# Talking to a tryptophan: designing a binder for a thioredoxin

The residue that caught my eye at this site was the target's W29, a broad aromatic side chain in a loop. The target is thioredoxin from Diphyllobothriidae, and W29 sits next to C30, one of the two cysteines thioredoxins use for their redox chemistry. Around them lay P32, the small residues T70, A71 and M72, and two acidic residues, E61 and E68.

The binder was an 83-residue helical miniprotein. Its second and third helices faced the target. At the start, binder F44, R47, T48 and Y51 all touched the target's W29, while a set of binder arginines sat near E61 and E68.

Every structure and every binding effect I describe was computed, not measured.

Target sequence: MVVLKIASSEEFKEKIATGPSIVDFYATWCGPCKMLAPKLEKLAEDTKNVVFLKVDVDECEDLAQTYEVTAMPTIIGFKDGTYVNRVVGANEDQIKELLKKLTE

Starting binder sequence: GEEEFEEEIQSILERVKRRLSPRVYRFFLRFFRQALAHGGDEEFLRRTERYFLRYLKRRGVPEEAPRFVRRVLDELIELLRNQ

In silico complex, binder last:
Amino acid sequence: MVVLKIASSEEFKEKIATGPSIVDFYATWCGPCKMLAPKLEKLAEDTKNVVFLKVDVDECEDLAQTYEVTAMPTIIGFKDGTYVNRVVGANEDQIKELLKKLTE
Amino acid sequence: GEEEFEEEIQSILERVKRRLSPRVYRFFLRFFRQALAHGGDEEFLRRTERYFLRYLKRRGVPEEAPRFVRRVLDELIELLRNQ
Repeated sequence: MVVLKIASSEEFKEKIATGPSIVDFYATWCGPCKMLAPKLEKLAEDTKNVVFLKVDVDECEDLAQTYEVTAMPTIIGFKDGTYVNRVVGANEDQIKELLKKLTE
Repeated sequence: GEEEFEEEIQSILERVKRRLSPRVYRFFLRFFRQALAHGGDEEFLRRTERYFLRYLKRRGVPEEAPRFVRRVLDELIELLRNQ
């Protein structure tokens, strides 16, 4: 699978509604976000049954407000549309732990 | 030196904790940790500062909070530049 870019709040709600998903809230000017992106793409290729999404906080300010995203990257996990947990910062080990929790 | 840097950082944190609501202080801490991790990249810090001030404004916090936060963030960025 690949990391799907979300363009609107409506699309976001649809994509997280069923099953586990993980969302990368990022900014185009964020160096740590750029370094994390290829690692998330690899995780998406290697992980079955989890929807991987990304949201540009400058394009989707309403989503950034809703989920209180004040630092980038912020990685948030969902299960059947329900918030599970988040990782603030480009911490690959913590992101893998979040993925493990989402697939339990 | 490093001791003076740490003292100035603690001063910033104490002022922020006294002036901001617990919720806004939590938001500030997320930014603050990011700033410490990436202090050598001033352009990134200025864009992050601009994003955070806009975030607070959209959140609807009282105007004195964003003004105070701006002053403290400018102080922090300047302090990090000298490291």

That starting binder was our first reference. Each candidate edited the reference of the moment, and replaced it only if it was predicted to bind better.

## T48→V/Y51→F

My guess was that T48→V/Y51→F weakened binding, and by a lot, so the reference stayed put. Both binder residues lay on helix 3. T48 had rested against the target's W29. Y51 had touched W29, V57, T70 and M72, and its side chain had hydrogen-bonded to the backbone of V69. Both edits removed a hydroxyl, which may have cost some polar contact. The model reached no trustworthy placement for the candidate, so its new contacts couldn't be read, nor the two edits separated.

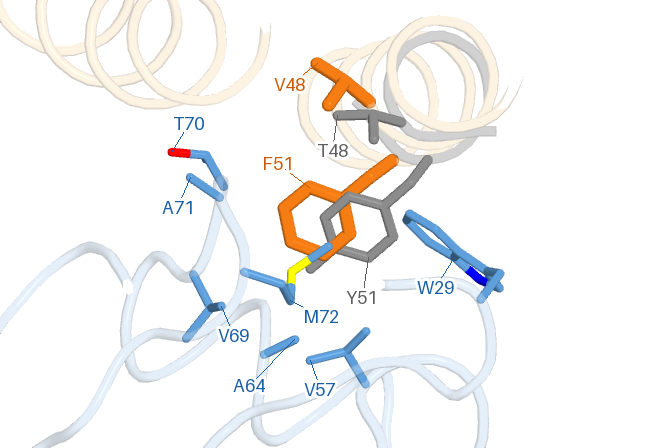
Close-up of T48→V/Y51→F, laid onto the earlier design's pose, with old side chains in gray, new ones in orange, and target residues including W29, V69, T70 and M72 in blue. In every panel, a dashed line is a polar contact in that particular model; the discussion ignores those that don't recur across predictions.

## T48→S/F52→V

Put simply, T48→S/F52→V was predicted to make this binder stick to the target much more tightly, and it became the new reference. On helix 3, S48 still packed against the target's W29. V52, much smaller than the phenylalanine it replaced, now only grazed the target's T70. Elsewhere, binder R30 gained contact with V88 and binder Q34 lost A71. Those small changes don't explain so large a predicted gain, and the two edits came as a pair.

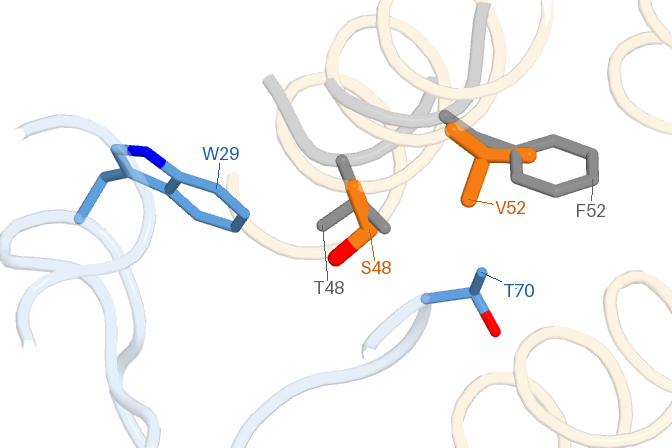
Close-up of T48→S/F52→V with target residues W29 and T70.

## F27→L/F31→Y/R58→F

With F27→L/F31→Y/R58→F, affinity for the target was expected to decrease sharply, so the reference was kept. On helix 2, F27 had packed on the target's E68 and T70, and F31 had just brushed A71. On helix 3, R58 had formed salt bridges with the target's E61 and D62. Phenylalanine carries no charge to replace those bridges, which may have contributed. The pose was too uncertain to show what any of the three new side chains did.

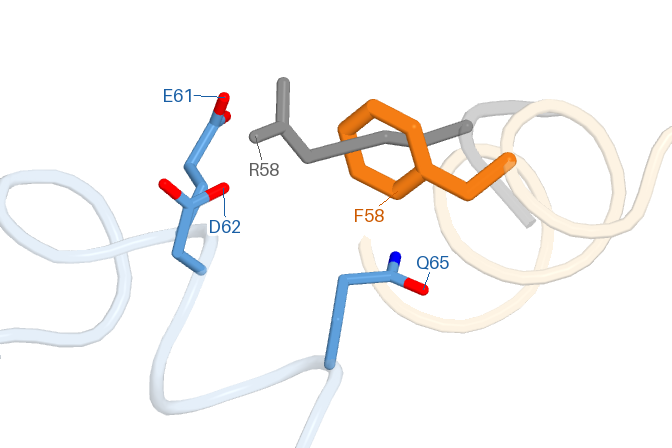
Close-up of R58→F, laid onto the earlier design's pose, with target residues E61, D62 and Q65.

## F27→W/L36→V/Y55→F

In our computational screen, F27→W/L36→V/Y55→F was predicted to strengthen binding, and we carried all three edits forward. W27 on helix 2 kept its packing on the target's E68 and T70, and added a side-chain hydrogen bond to E68 and a backbone one to T70. On helix 3, F55 held the contacts Y55 had made: packing on Q65, E68 and T70, plus a backbone hydrogen bond to Q65. Residue 36 touched no target residue before or after. The tryptophan's ring nitrogen, a polar group phenylalanine lacks, may have helped beside E68, but the bundle wasn't split.

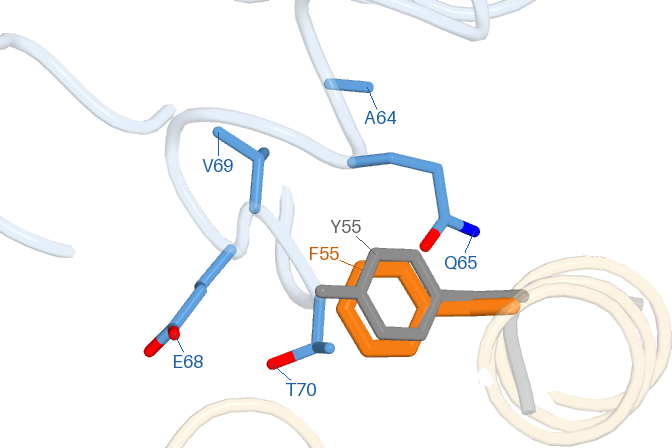
Close-up of Y55→F with target residues including Q65, E68 and T70.

## F31→W/R54→N

My guess was that F31→W/R54→N weakened binding substantially, so the reference didn't move. F31, on helix 2, had made only light contact with the target's T70 and A71. R54, on helix 3, had held a salt bridge to the target's E61. Asparagine is neutral, so it couldn't have kept that bridge, a plausible part of the loss. The candidate's predicted placement was unreliable, and the share owed to W31 stayed unknown.

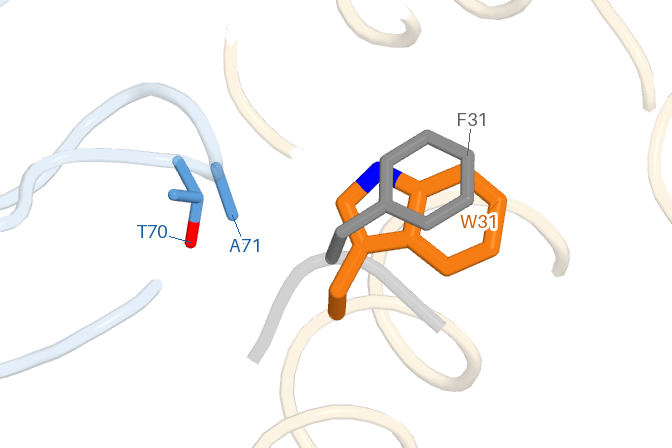
Close-up of F31→W with target residues T70 and A71.

## F44→Y/Y51→F

Put simply, F44→Y/Y51→F was predicted to make this binder stick to the target more tightly, and it became the reference. Both sites are on helix 3. Y44 kept its predecessor's packing on the target's W29, C30 and P32, and its side chain added a hydrogen bond to the backbone of M72. Binder Q34 gave up its own bond there, but gained packing on V88. F51 kept only V57 and M72, losing W29, T70 and the bond to V69's backbone. Binder R54 gained packing on E61. The hydroxyl on Y44 may have outweighed what position 51 lost, though the edits weren't tested apart.

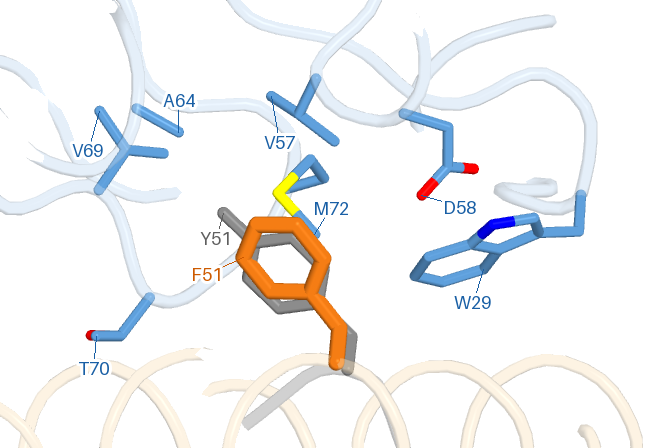
Close-up of Y51→F with target residues including W29, V57, V69, T70 and M72.

## F51→Y/R59→Q

With F51→Y/R59→Q, affinity was expected to fall heavily, and the reference stood. Y51 regained the target's W29, and its side chain now bonded to D58 and to the backbone of V57. R59, also on helix 3, had hydrogen-bonded to the target's Q65, through both side chain and backbone, and packed on it; Q59 scarcely met E68. Binder R26 also lost its salt bridge to E68, W27 its backbone bond to T70, and R30 its bond to E68's backbone. R54 gained packing on Q65. Swapping a charged side chain for a neutral one beside this acidic patch may have hurt, though Y51 changed at the same time.

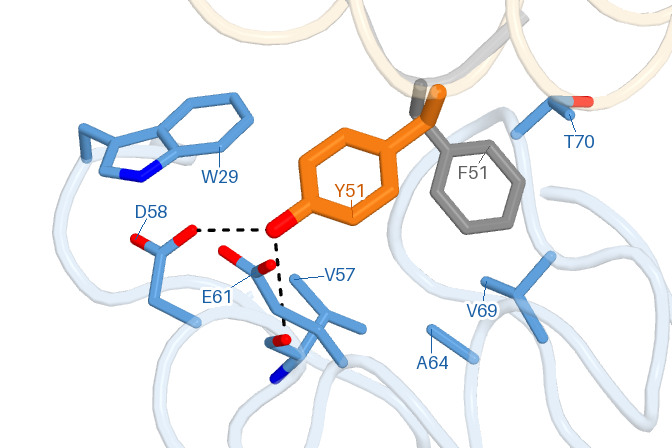
Close-up of F51→Y, with the old binder laid onto the new pose, and target residues including W29, V57, D58 and E61.

## F51→Y/V52→L

In our computational screen, F51→Y/V52→L was predicted to leave binding about unchanged, so the reference was retained. Y51 again packed on the target's W29, V57, T70 and M72, and bonded to V69's backbone. L52 packed on T70, as V52 had. Binder R54 lost its packing on E61. Valine and leucine are both aliphatic, which fits the similar result, although opposing effects from the two edits could have cancelled.

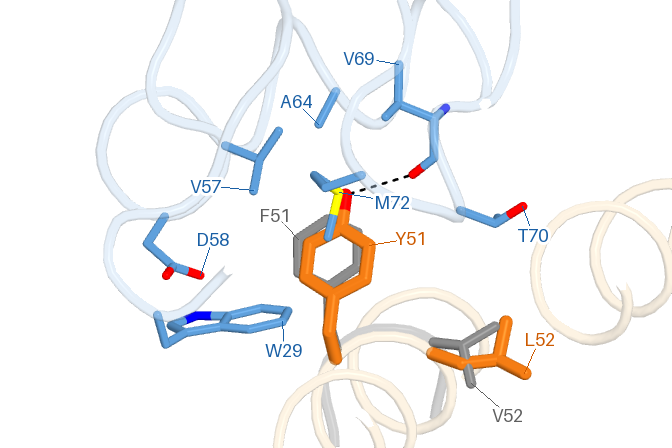
Close-up of F51→Y/V52→L with target residues including W29, V57, V69, T70 and M72.

## R23→K/F51→I

My guess was that R23→K/F51→I weakened binding by a wide margin, leaving the reference in place. R23, on helix 2, had formed a salt bridge with the target's E68. F51 had packed on V57 and M72. Lysine keeps the positive charge, so charge alone doesn't account for the drop. Isoleucine lacks an aromatic ring, which may have mattered in this pocket. With no dependable pose, neither edit could be blamed individually.

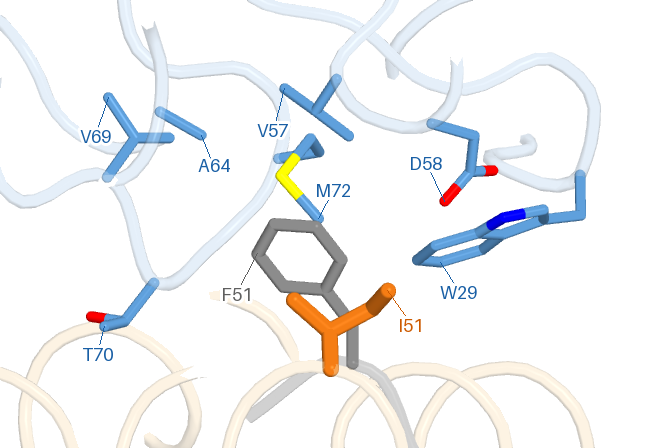
Close-up of F51→I, laid onto the earlier design's pose, with target residues including W29, V57, T70 and M72.

## Q34→A/F51→Y/K57→R

Put simply, Q34→A/F51→Y/K57→R was predicted to make this binder stick to the target far less tightly, so it wasn't adopted. Q34, on helix 2, had packed on the target's A71 and V88; A34 hardly reached A71. Y51 made its familiar contacts with W29, V57, T70, M72 and the backbone of V69. Residue 57 faced no target residue in either form, and binder R54 lost its packing on E61. Alanine's short side chain may have left a gap at position 34, the one clear loss among the edited sites.

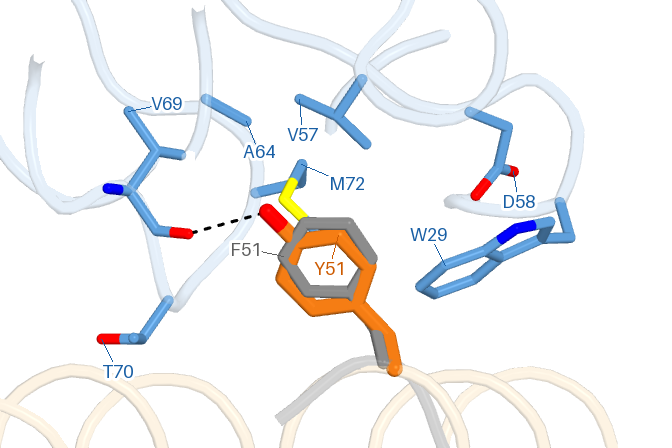
Close-up of F51→Y with target residues including W29, V57, V69, T70 and M72.

## S48→L/F51→L

With S48→L/F51→L, affinity was expected to decline steeply, and the reference was unchanged. S48 had packed on the target's W29, and F51 on V57 and M72. Leucine is bulkier than serine and lacks phenylalanine's ring, so either swap might have disturbed the fit. The model gave no firm placement, so that remained a guess.

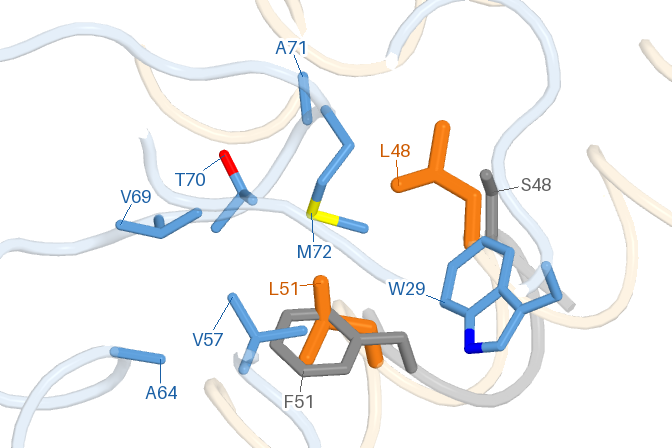
Close-up of S48→L/F51→L with target residues including W29, V57, T70 and M72.

## F31→V/F51→Y/K57→R

In our computational screen, F31→V/F51→Y/K57→R was predicted to strengthen binding, and it became the new reference. V31 packed on the target's T70, where F31 had only skimmed T70 and A71. Y51 recovered W29, T70 and the bond to V69's backbone, while keeping V57 and M72. R57 still touched nothing on the target, and R54 again lost its packing on E61.

The comparison with Q34→A/F51→Y/K57→R is instructive. Two edits were shared, so the gap between the candidates came from Q34→A versus F31→V. A compact aliphatic side chain may simply have suited position 31 better.

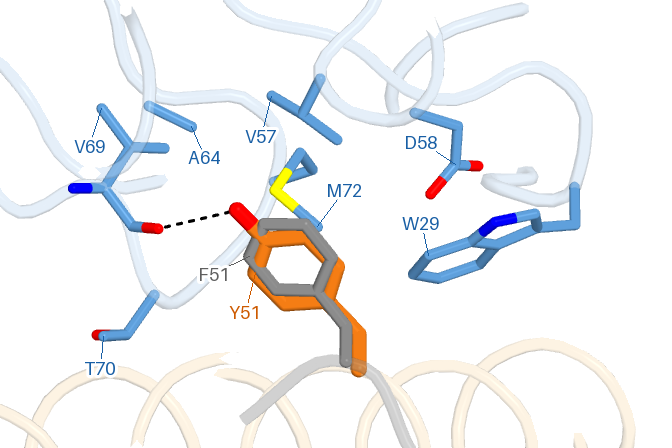
Close-up of F51→Y with target residues including W29, V57, V69, T70 and M72.

## D41→H/R47→W

My guess was that D41→H/R47→W weakened binding severely, so the reference held. D41, in a binder loop, had lightly touched the target's G31 and P32. R47, on helix 3, had packed on W29. Tryptophan is bulky and uncharged, and may have fitted poorly there, but the pose was too doubtful to check.

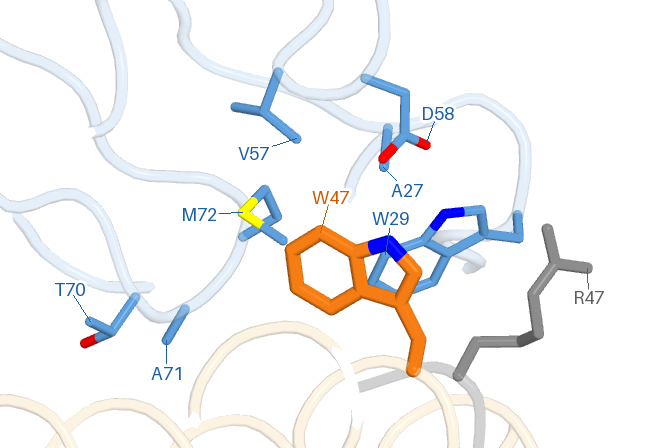
Close-up of R47→W, laid onto the earlier design's pose, with target residues including W29, V57, T70 and M72.

## R30→D/V31→A

Put simply, R30→D/V31→A was predicted to make this binder stick to the target much less tightly, and the reference remained. R30, on helix 2, had bonded to the backbone of the target's E68 and packed on R86 and V88, despite R86's like charge. D30 merely brushed V88, and A31 lost T70. The whole pose shifted: W27 traded its E68 contacts and backbone bond to T70 for a side-chain bond to T70's backbone. Binder R50 gained a salt bridge to E61, and Y51 a bond to D58. A negative charge near E68 was probably unwelcome.

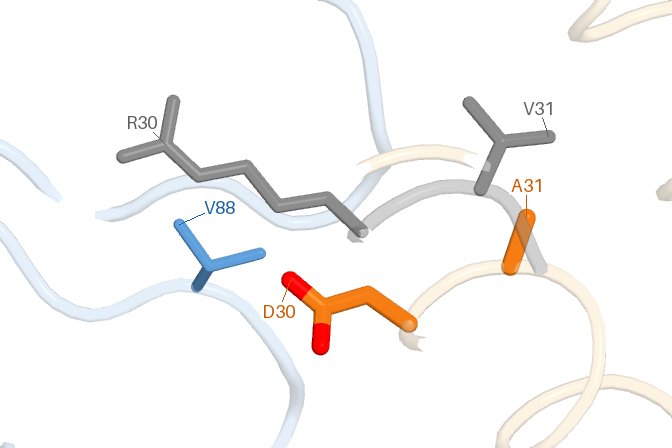
Close-up of R30→D/V31→A, with the old binder laid onto the new pose, and target residue V88.

## E43→H/Y44→F/R54→F

With E43→H/Y44→F/R54→F, affinity was expected to drop dramatically, so nothing was carried over. All three sites are on helix 3. E43 had barely met the target's W29. Y44 had packed on W29, C30 and P32 and bonded to M72's backbone. R54 had bridged to E61. Phenylalanine could supply neither the hydroxyl at 44 nor the charge at 54, a likely part of the loss. No reliable pose emerged to apportion it.

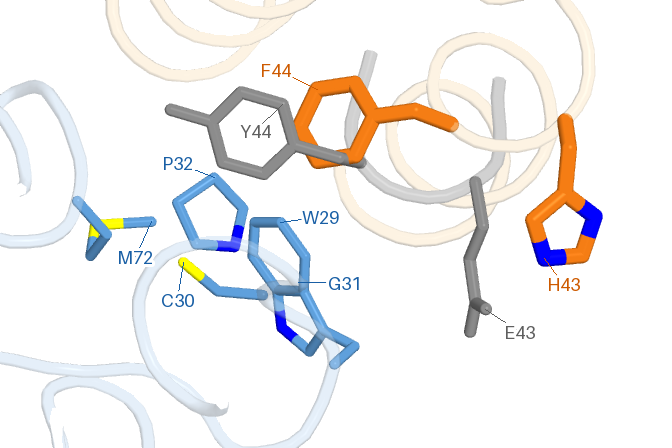
Close-up of E43→H/Y44→F with target residues W29, C30, G31, P32 and M72.

## V31→W/R47→K/L79→A

In our computational screen, V31→W/R47→K/L79→A was predicted to weaken binding greatly, and the reference stayed. W31 still packed on the target's T70, and K47 still packed on W29. Residue 79, on helix 4, touched no target residue either way. The losses lay nearby: W27 gave up T70, and R30 its bond to E68's backbone. Binder R50 gained a bridge to E61, and Y51 bonds to D58 and V57's backbone. Tryptophan's bulk at position 31 may have displaced its neighbors, but the contacts don't settle it.

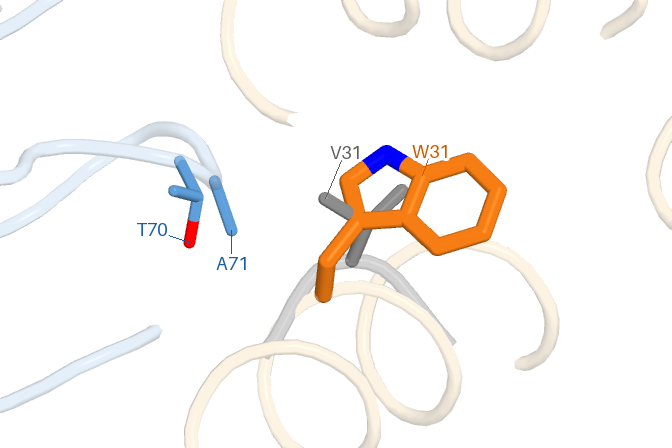
Close-up of V31→W with target residues T70 and A71.

## Q34→E/E43→N/R47→L

My guess was that Q34→E/E43→N/R47→L weakened binding drastically, so the reference was kept. Q34 had packed on the target's A71 and V88, E43 had grazed W29, and R47 had packed on W29. Glutamate added a negative charge at 34 and leucine removed a positive one at 47; either may have hurt. The model offered no convincing pose to tell us which.

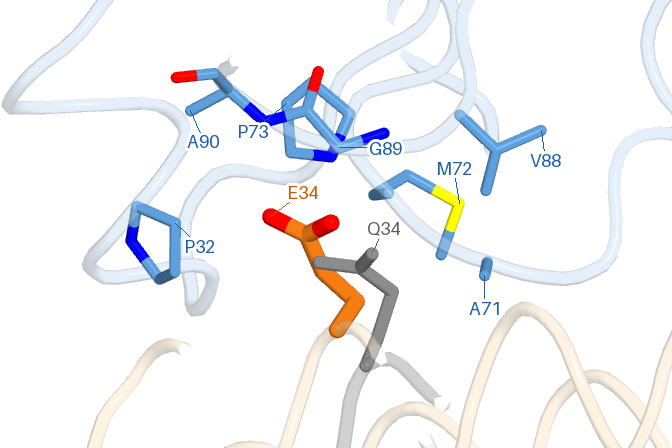
Close-up of Q34→E, laid onto the earlier design's pose, with target residues including P32, A71, M72 and V88.

## R23→K/F55→Y

Put simply, R23→K/F55→Y was predicted to make this binder stick to the target much less tightly, and the reference survived. K23 only skimmed the target's E68, where R23 had bridged to it. Y55 kept T70 but lost Q65 and E68. W27 also lost its contacts with E68, and exchanged its backbone bond to T70 for a side-chain one. Q34 gained P32 and a bond to M72's backbone. Tyrosine's extra hydroxyl may have sat poorly at position 55, but K23 is an equally open suspect.

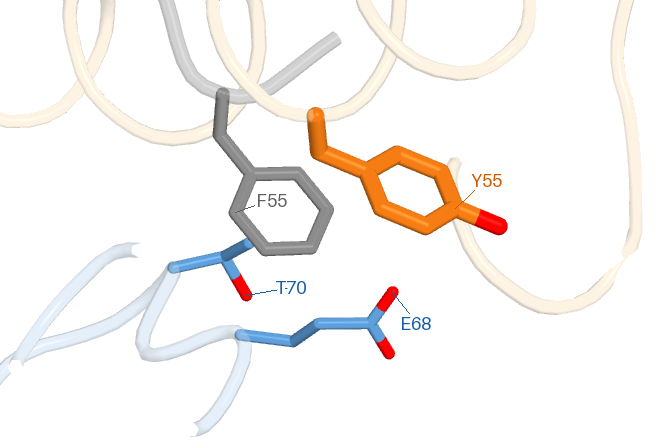
Close-up of F55→Y, with the old binder laid onto the new pose, and target residues E68 and T70.

## The best design

The best design was therefore the F31→V/F51→Y/K57→R candidate, predicted to bind far better than the starting binder. It differed from the start by F27→W, F31→V, L36→V, F44→Y, T48→S, F52→V, Y55→F and K57→R. Position 51 had gone to phenylalanine and come back to tyrosine.

Final binder sequence: GEEEFEEEIQSILERVKRRLSPRVYRWFLRVFRQAVAHGGDEEYLRRSERYVLRFLRRRGVPEEAPRFVRRVLDELIELLRNQ

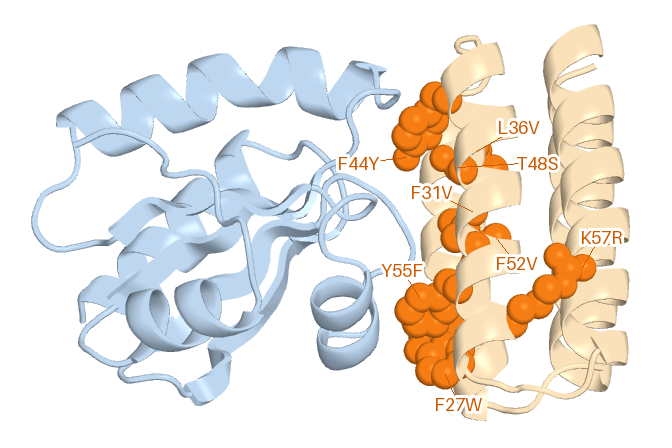
The whole final complex, with the target in pale blue, the binder in pale orange, and side chains that differ from the start as orange spheres.

## What this target wants from a binder

Around the target's W29, the predictions favored an aromatic residue at binder position 44, with tyrosine ahead of phenylalanine, and a small serine at 48. At 51, tyrosine and phenylalanine both appeared in favored designs; isoleucine and leucine appeared only in disfavored ones. Arginine was the safest choice at 47, since tryptophan, lysine and leucine all came with large predicted losses.

Along T70 and E68, they favored tryptophan at 27, valine at 31 and phenylalanine at 55. Position 52 accepted valine, with leucine apparently similar. Glutamine at 34 looked worth keeping, and the case against alanine there was among the clearest we had.

Near the acidic E61 and E68, the predictions favored arginines at 23, 30, 54, 58 and 59. Every candidate that replaced one was predicted to bind far worse, even when lysine kept the charge at 23. What to avoid, then, is giving up those arginines, adding negative charge at 30 or 34, or placing bulk at 31 or 48.

Most of these edits traveled in company, so I would hold each lesson loosely until it is tested alone, and at the bench.